# Designing a nanobody against a haloacid dehalogenase

The target is a haloacid dehalogenase from Candidatus Hydrothermarchaeota archaeon.

Target sequence: MSLEDIIKKVKEELDEKERKREETYLKAREIRRISTKAIREIHKGNYEKAEEYLLNARKLVEEVCNEEYAFLNEAFQEFGEACLTLAFLRDKNIPTPEELKIPAECYVFGLADSAGELRRYILNSIRQNKTEKIEYFLDLMDEIYHCLMLIDYPSSARRKQDMVRVLLEKTQGDVTLALRQAELEKKLCGIQKK

Starting nanobody, numbered sequentially rather than by an antibody scheme: EVQLVESGGGLVQPGGSLRLSCAASGRTSGIFAMGWFRQAPGQEREFVALISKLGLIIDYSDSAKGRFTISRDNAKNTVYLQMNSLKPEDTGVYFCAATQRISNRWAYWGQGTQVTVSS

Folding the sequences together gives this model.
Amino acid sequence: MSLEDIIKKVKEELDEKERKREETYLKAREIRRISTKAIREIHKGNYEKAEEYLLNARKLVEEVCNEEYAFLNEAFQEFGEACLTLAFLRDKNIPTPEELKIPAECYVFGLADSAGELRRYILNSIRQNKTEKIEYFLDLMDEIYHCLMLIDYPSSARRKQDMVRVLLEKTQGDVTLALRQAELEKKLCGIQKK
Amino acid sequence: EVQLVESGGGLVQPGGSLRLSCAASGRTSGIFAMGWFRQAPGQEREFVALISKLGLIIDYSDSAKGRFTISRDNAKNTVYLQMNSLKPEDTGVYFCAATQRISNRWAYWGQGTQVTVSS
């Protein structure tokens, strides 16, 4: 067997690996795009449309879930975030990493990011003067934070834990001020009628 | 200020069951979790179970796992401990407790209810 014959077989393998990598990268980008669209629909209240998007993203995740390319991590994280956010806002069963077919680290980071989506929902609710559910979702952010605090590794999880703590503290303040302003407005309305 | 009132204690034979209740009243909005502790005579108070306000966090001591179930009814501000397959070692005073939001400190305690498991 000549060296040329050996290298031709090596070339075929390397070319196939590159084709696989490129195909997977395109799927990763599509997973992220669909997940972002789903999150946008969630905040518009279009939960059925968001679910349709995430079913499509799930099919792509299943095609690449056994691959170990680093660029998949952002796609898996955003998919997890979108699925968890939808489950939280619809008060549905929380999907597991196994059901989502994403790595544990991506699930943890997606869970942390979903706390930011819950804050966004609370702020939108305050803008609409809807105070009934804001305390429920604040409690949910609190419980997410406490679950995240169980994680010791990887060390990058500490940044996500700190982020959620800061978001929780800020959201507690926002909710407190919104509730106080609503009570003050009721008192001012009563005074004006006198 | 939160008041916790336990009920449902009593005398039961080994292998029997009891359901403890803990009703919370007052300013309960600051509570993150409620739970149960127990204390046998001459022993330190020990953790039994906890449940978070929304139920996403549930934990049991090793001795409670598989035999006890904690649950809650938020409409009644009440937490339950279903105790099955009771053993003489489960005998003690069972205290309801509550922890504050963003805290690992159990700040509120009930007066306790006696559970006695003997033949």

All structures and binding changes described here are computed predictions, not measurements.

## Round 1: F32H

Nanobody F32, in CDR1, rests against target D142, E143 and H146. What happens when its ring becomes a polar histidine?

Result: F32H is predicted to strengthen binding and becomes the working design. H32 hydrogen-bonds to target D142, and the backbone of nanobody I102 gains hydrogen bonds to target D142 and H146, although nanobody L56 loses touch with target L140. A ring that can donate a hydrogen bond probably suits this acidic patch.

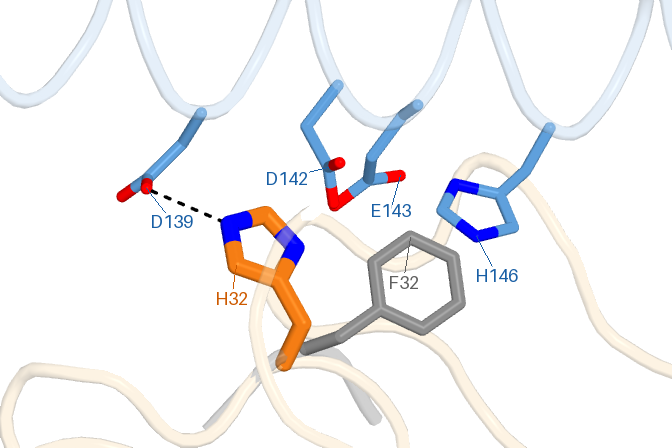
F32H, with the old side chain gray, the new one orange, and target D139, D142, E143 and H146 blue. Only one of the repeated predictions is pictured each time, with dashes for its possible hydrogen bonds; the text follows the consensus of the predictions, so the two can differ.

## Round 2: K53N+I102P

Nanobody K53, in CDR2, forms a salt bridge with target D139. In CDR3, I102 touches target L168 and E169 besides making its backbone bonds. Can asparagine and proline take their places?

Result: Predicted affinity decreases sharply, and no reliable binding pose emerges. Asparagine removes a positive charge and proline a backbone hydrogen-bond donor, so either could be responsible.

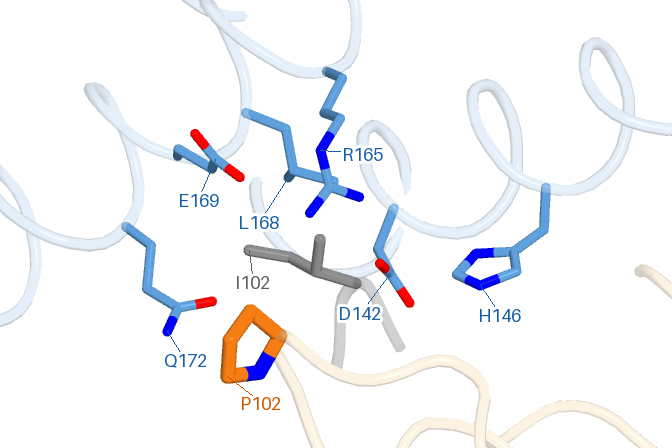
I102P overlaid on the working design's pose, near target D142, H146, L168 and E169.

## Round 3: G55S

G55, in CDR2, only grazes target E143. Does a serine here matter?

Result: G55S is predicted to be beneficial and is kept. S55 still makes little contact, while nanobody H32 now rests against target H146. The contacts offer no clear explanation, though serine may steady the loop.

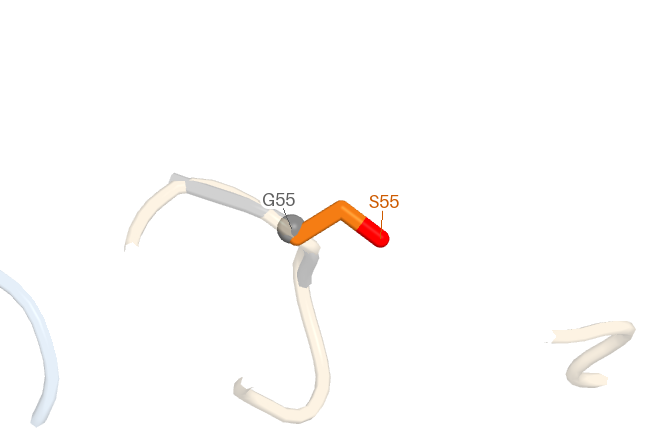
G55S, with no target residue near enough to be drawn.

## Round 4: R101F

R101, in CDR3, pairs with the charge of target D139 and lies along L138, D142 and Q172. How does an aromatic ring fare here?

Result: The calculation strongly disfavors R101F. F101 merely brushes target D139 and D142, suggesting that a rigid, neutral ring replaces neither the charge nor the reach of arginine.

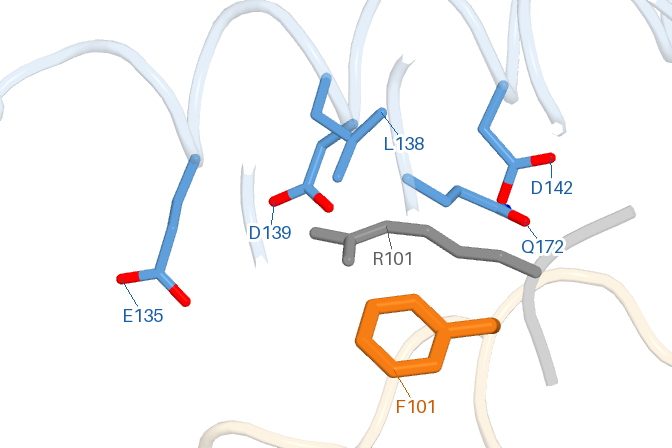
R101F beside target E135, L138, D139, D142 and Q172.

## Round 5: L54F+R101F

L54, in CDR2, nestles against target Y136, D139, L140 and E143. What if it becomes phenylalanine together with nanobody R101, the partner of target D139?

Result: The pair is predicted to weaken binding greatly, leaving no dependable pose. R101F was already disfavored alone, so this says little about L54F.

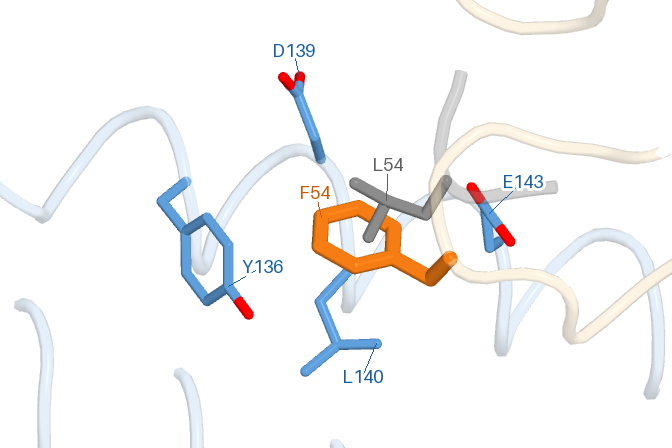
L54F beside target Y136, D139, L140 and E143.

## Round 6: L56F+I102M

L56, in CDR2, touches target I94 and E143, while nanobody I102 meets target L168 and E169. What do different hydrophobic side chains do at these sites?

Result: Predicted affinity increases, and both substitutions join the working design. F56 adds contacts with target F88 and L140 but loses a backbone hydrogen bond to E143. M102 keeps the contacts of isoleucine, and nanobody R101 gains a hydrogen bond to target Q172. Fuller coverage of the hydrophobic patch may help, but neither substitution is tested alone.

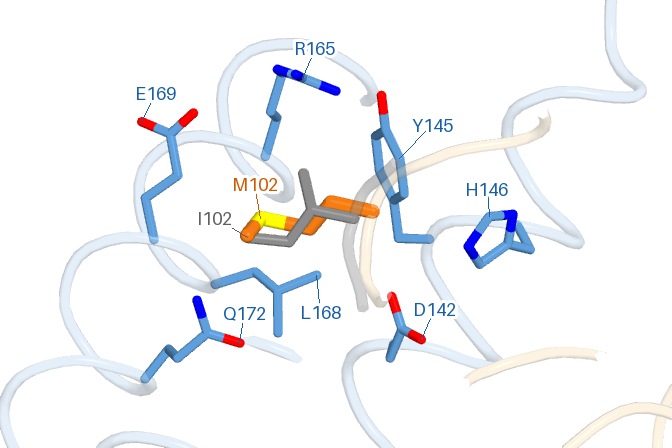
I102M among target D142, Y145, H146, L168, E169 and Q172.

## Round 7: M102F+N104K

In CDR3, M102 lies against target L168 and E169, and nanobody N104 hydrogen-bonds to target H146. How do phenylalanine and lysine compare?

Result: Together they are predicted to impair binding severely. F102 contacts target D142, L168 and Q172 but not E169, and K104 touches target H146 and M149 without the hydrogen bond. Nanobody R101 also loses its bond to target Q172. The new packing apparently fails to repay the lost polar contacts.

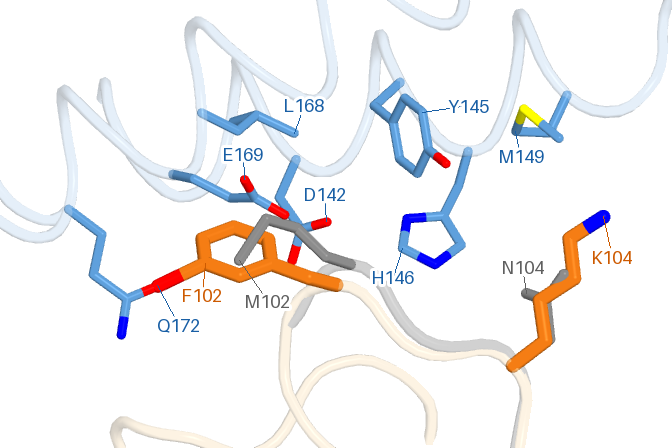
M102F+N104K among target D142, H146, M149, L168, E169 and Q172.

## Round 8: S52Y+F56N

S52, in CDR2, hydrogen-bonds to target E143, and nanobody F56 covers target F88, I94, L140 and E143. What follows from enlarging the first and making the second polar?

Result: The combination is predicted to be highly deleterious, and the nanobody cannot be placed with confidence. Tyrosine may crowd target E143, while asparagine probably leaves the hydrophobic patch poorly covered.

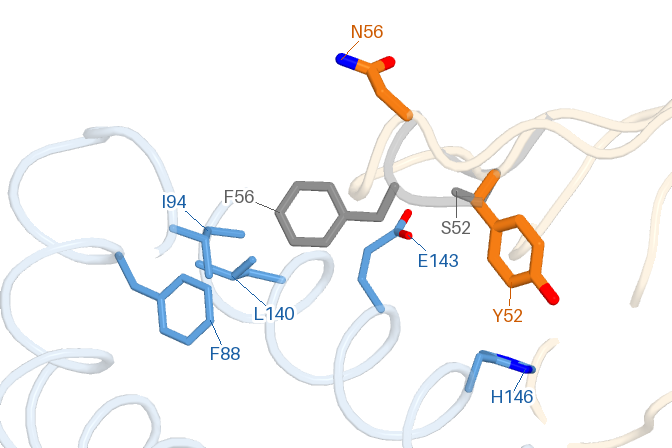
S52Y+F56N overlaid on the working design's pose, near target F88, I94, L140 and E143.

## Round 9: F56R

Nanobody F56 touches acidic E143 as well as hydrophobic F88, I94 and L140 on the target. Does a positive charge suit this mixed site?

Result: F56R is predicted to weaken binding substantially. R56 touches target L140 and restores the backbone bond to E143, but loses F88 and I94. Hydrophobic coverage seems to count for more here than charge.

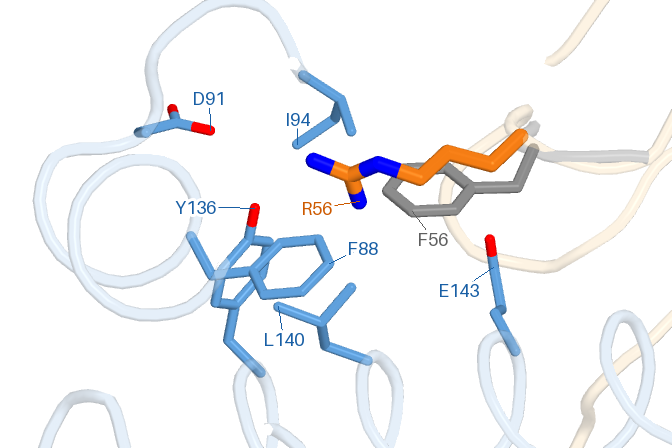
F56R among target F88, D91, I94, L140 and E143.

## Round 10: S52G

Nanobody S52 contributes a hydrogen bond to target E143. What does removing its side chain do?

Result: Predicted affinity decreases steeply, with no trustworthy pose. The serine hydroxyl likely anchors CDR2 to target E143, though glycine could also loosen the loop.

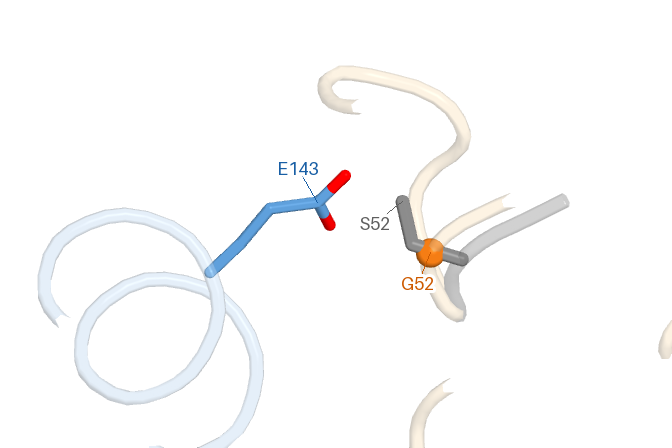
S52G beside target E143.

## Round 11: L54V+S103G

Nanobody L54 sits against target Y136, D139, L140 and E143, whereas S103, in CDR3, hardly reaches target H146. What if both shrink?

Result: The pair is heavily disfavored by the calculation, and its placement is uncertain. Valine may fall short of the surface that leucine covers, or glycine may make CDR3 too flexible.

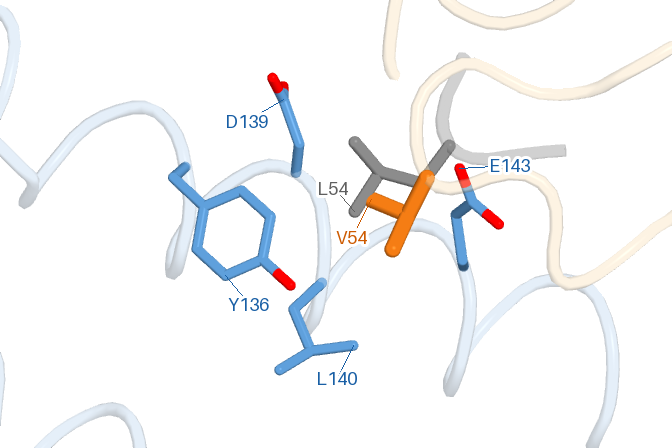
L54V beside target Y136, D139, L140 and E143.

## Round 12: R101L

Nanobody R101 now bonds to target D139 and Q172 while lying along L138 and D142. Can leucine serve instead?

Result: R101L is predicted to impair binding greatly, and no convincing pose is found. Like phenylalanine, leucine offers neither a salt bridge nor a side-chain hydrogen bond, which probably explains the loss.

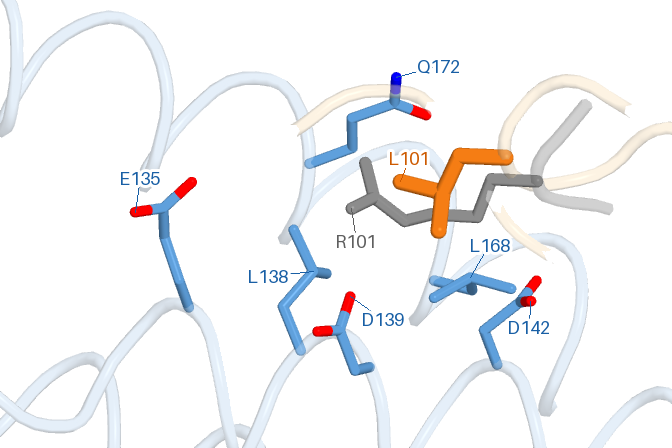
R101L among target L138, D139, D142 and Q172.

## Round 13: I57L+Q100R

I57, in CDR2, touches target H146 and C147, while Q100, in CDR3, has no lasting target contact. What comes of reshaping one and charging the other?

Result: Predicted affinity decreases markedly, without a reliable pose. The earlier contacts do not explain so large a change, and the two substitutions cannot be separated.

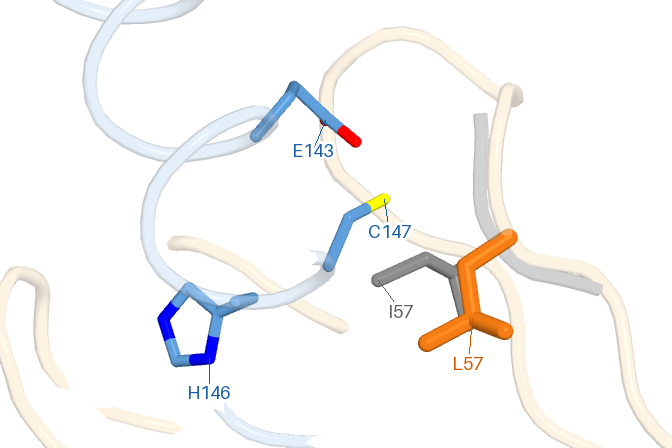
I57L overlaid on the working design's pose, near target E143, H146 and C147.

## Round 14: K53E+L54F

Nanobody K53 pairs with target D139, and its neighbor L54 reaches target Y136 and L140. How does a charge reversal fare alongside an aromatic ring?

Result: The calculation strongly disfavors the pair and settles on no clear pose. Glutamate would plausibly repel target D139, and the share due to L54F remains unknown.

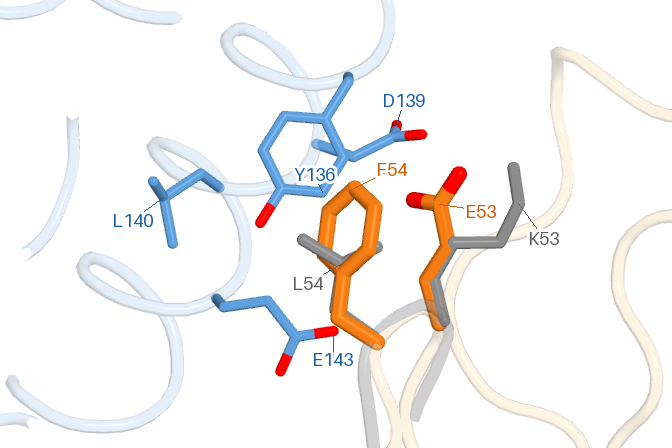
K53E+L54F overlaid on the working design's pose, near target Y136, D139, L140 and E143.

## Round 15: K53E+R101F

Nanobody K53 and R101 both form salt bridges with target D139. What happens when they change together?

Result: The substitutions are predicted to be severely deleterious, with no dependable placement. Neither new side chain can pair with target D139, and the added negative charge probably conflicts with this acidic helix.

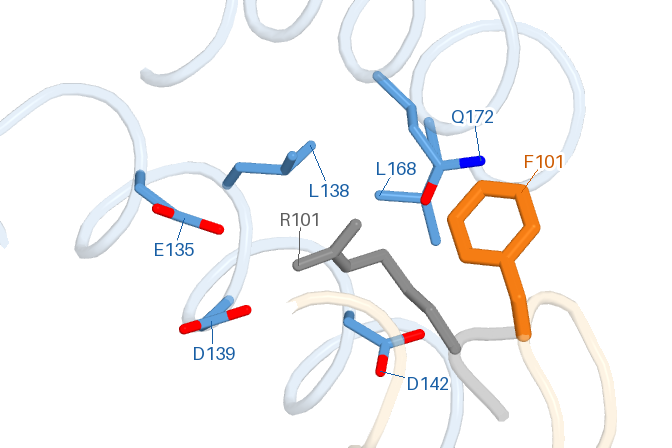
R101F overlaid on the working design's pose, near target L138, D139, D142 and Q172.

## Round 16: S103L

Nanobody S103 only skims target H146. What does a larger, hydrophobic side chain do here?

Result: S103L is predicted to weaken binding greatly, and the pose becomes uncertain. Serine's faint contact does not account for this, but leucine may crowd the target or distort CDR3.

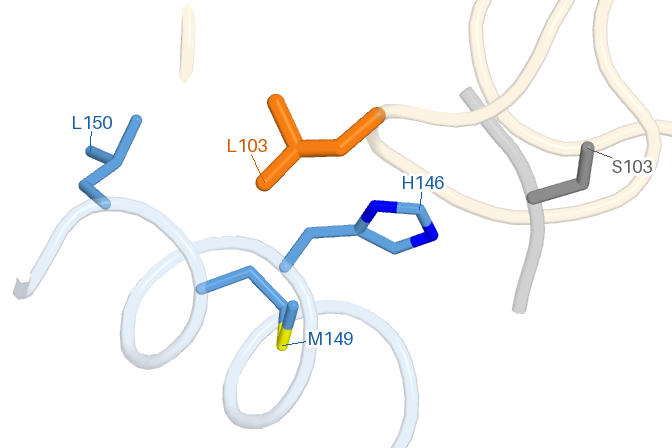
S103L overlaid on the working design's pose, near target H146, M149 and L150.

## Round 17: R101P

Nanobody R101 spans target L138, D139, D142 and Q172. How does a loop-stiffening proline compare?

Result: Predicted affinity decreases sharply, and no credible pose remains. As with phenylalanine and leucine, the missing charge is a likely cause, and proline may also bend the loop.

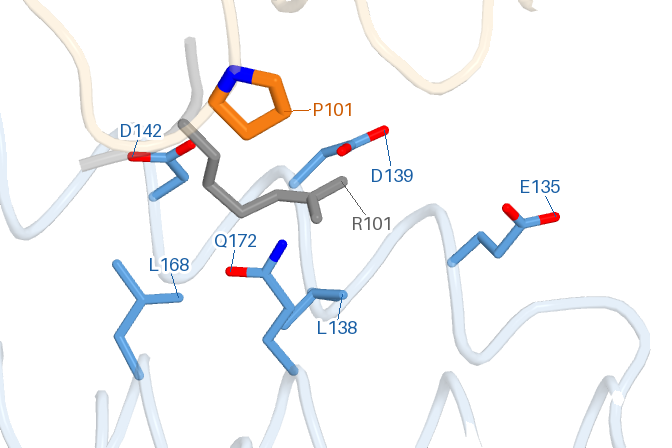
R101P among target L138, D139, D142 and Q172.

## Round 18: L54G

Nanobody L54 touches target Y136, D139 and L140, and its backbone hydrogen-bonds to target E143. What happens with only the backbone left?

Result: L54G is predicted to impair binding severely, leaving the pose unresolved. Lost hydrophobic packing is a likely reason, perhaps with added loop flexibility.

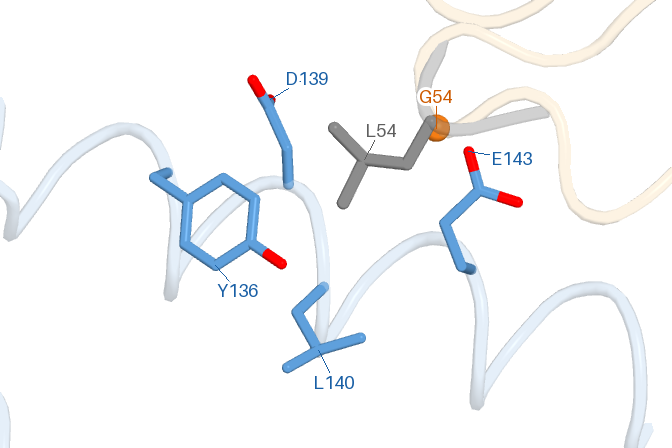
L54G overlaid on the working design's pose, near target Y136, D139, L140 and E143.

## The final design

The best design is F32H+G55S+L56F+I102M, reached in round 6. It is predicted to bind far more strongly than the starting nanobody, and its modelled interface is moderately confident.

Final sequence: EVQLVESGGGLVQPGGSLRLSCAASGRTSGIHAMGWFRQAPGQEREFVALISKLSFIIDYSDSAKGRFTISRDNAKNTVYLQMNSLKPEDTGVYFCAATQRMSNRWAYWGQGTQVTVSS

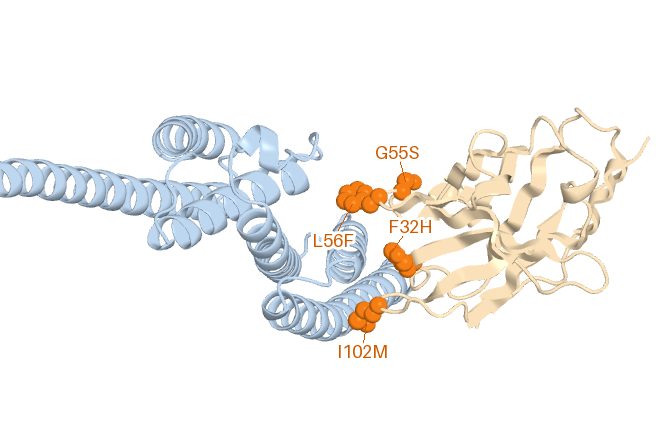
The final complex, with the target pale blue, the nanobody pale orange, and side chains that differ from the start as orange spheres.

## What this target wants

The predictions favor polar partners for the target's acidic helix. Nanobody K53 and R101 supply positive charge to target D139, H32 and the backbone at position 102 hydrogen-bond to target D142, and the small S52 bonds to target E143. Nanobody N104 adds a hydrogen bond to target H146.

They also favor hydrophobic side chains around this core: nanobody L54 against target Y136 and L140, F56 against target F88, I94 and L140, I57 against target H146 and C147, and M102 against target L168. F56 and M102 are favored over the originals as a pair, and serine is preferred to glycine at nanobody position 55 despite scant contact.

Single substitutions in the nanobody argue against a nonpolar residue at 101, glycine at 52 or 54, arginine at 56 and leucine at 103. Removing the positive charge at 53, or placing proline or phenylalanine at 102, is also disfavored, though that evidence comes only from paired substitutions.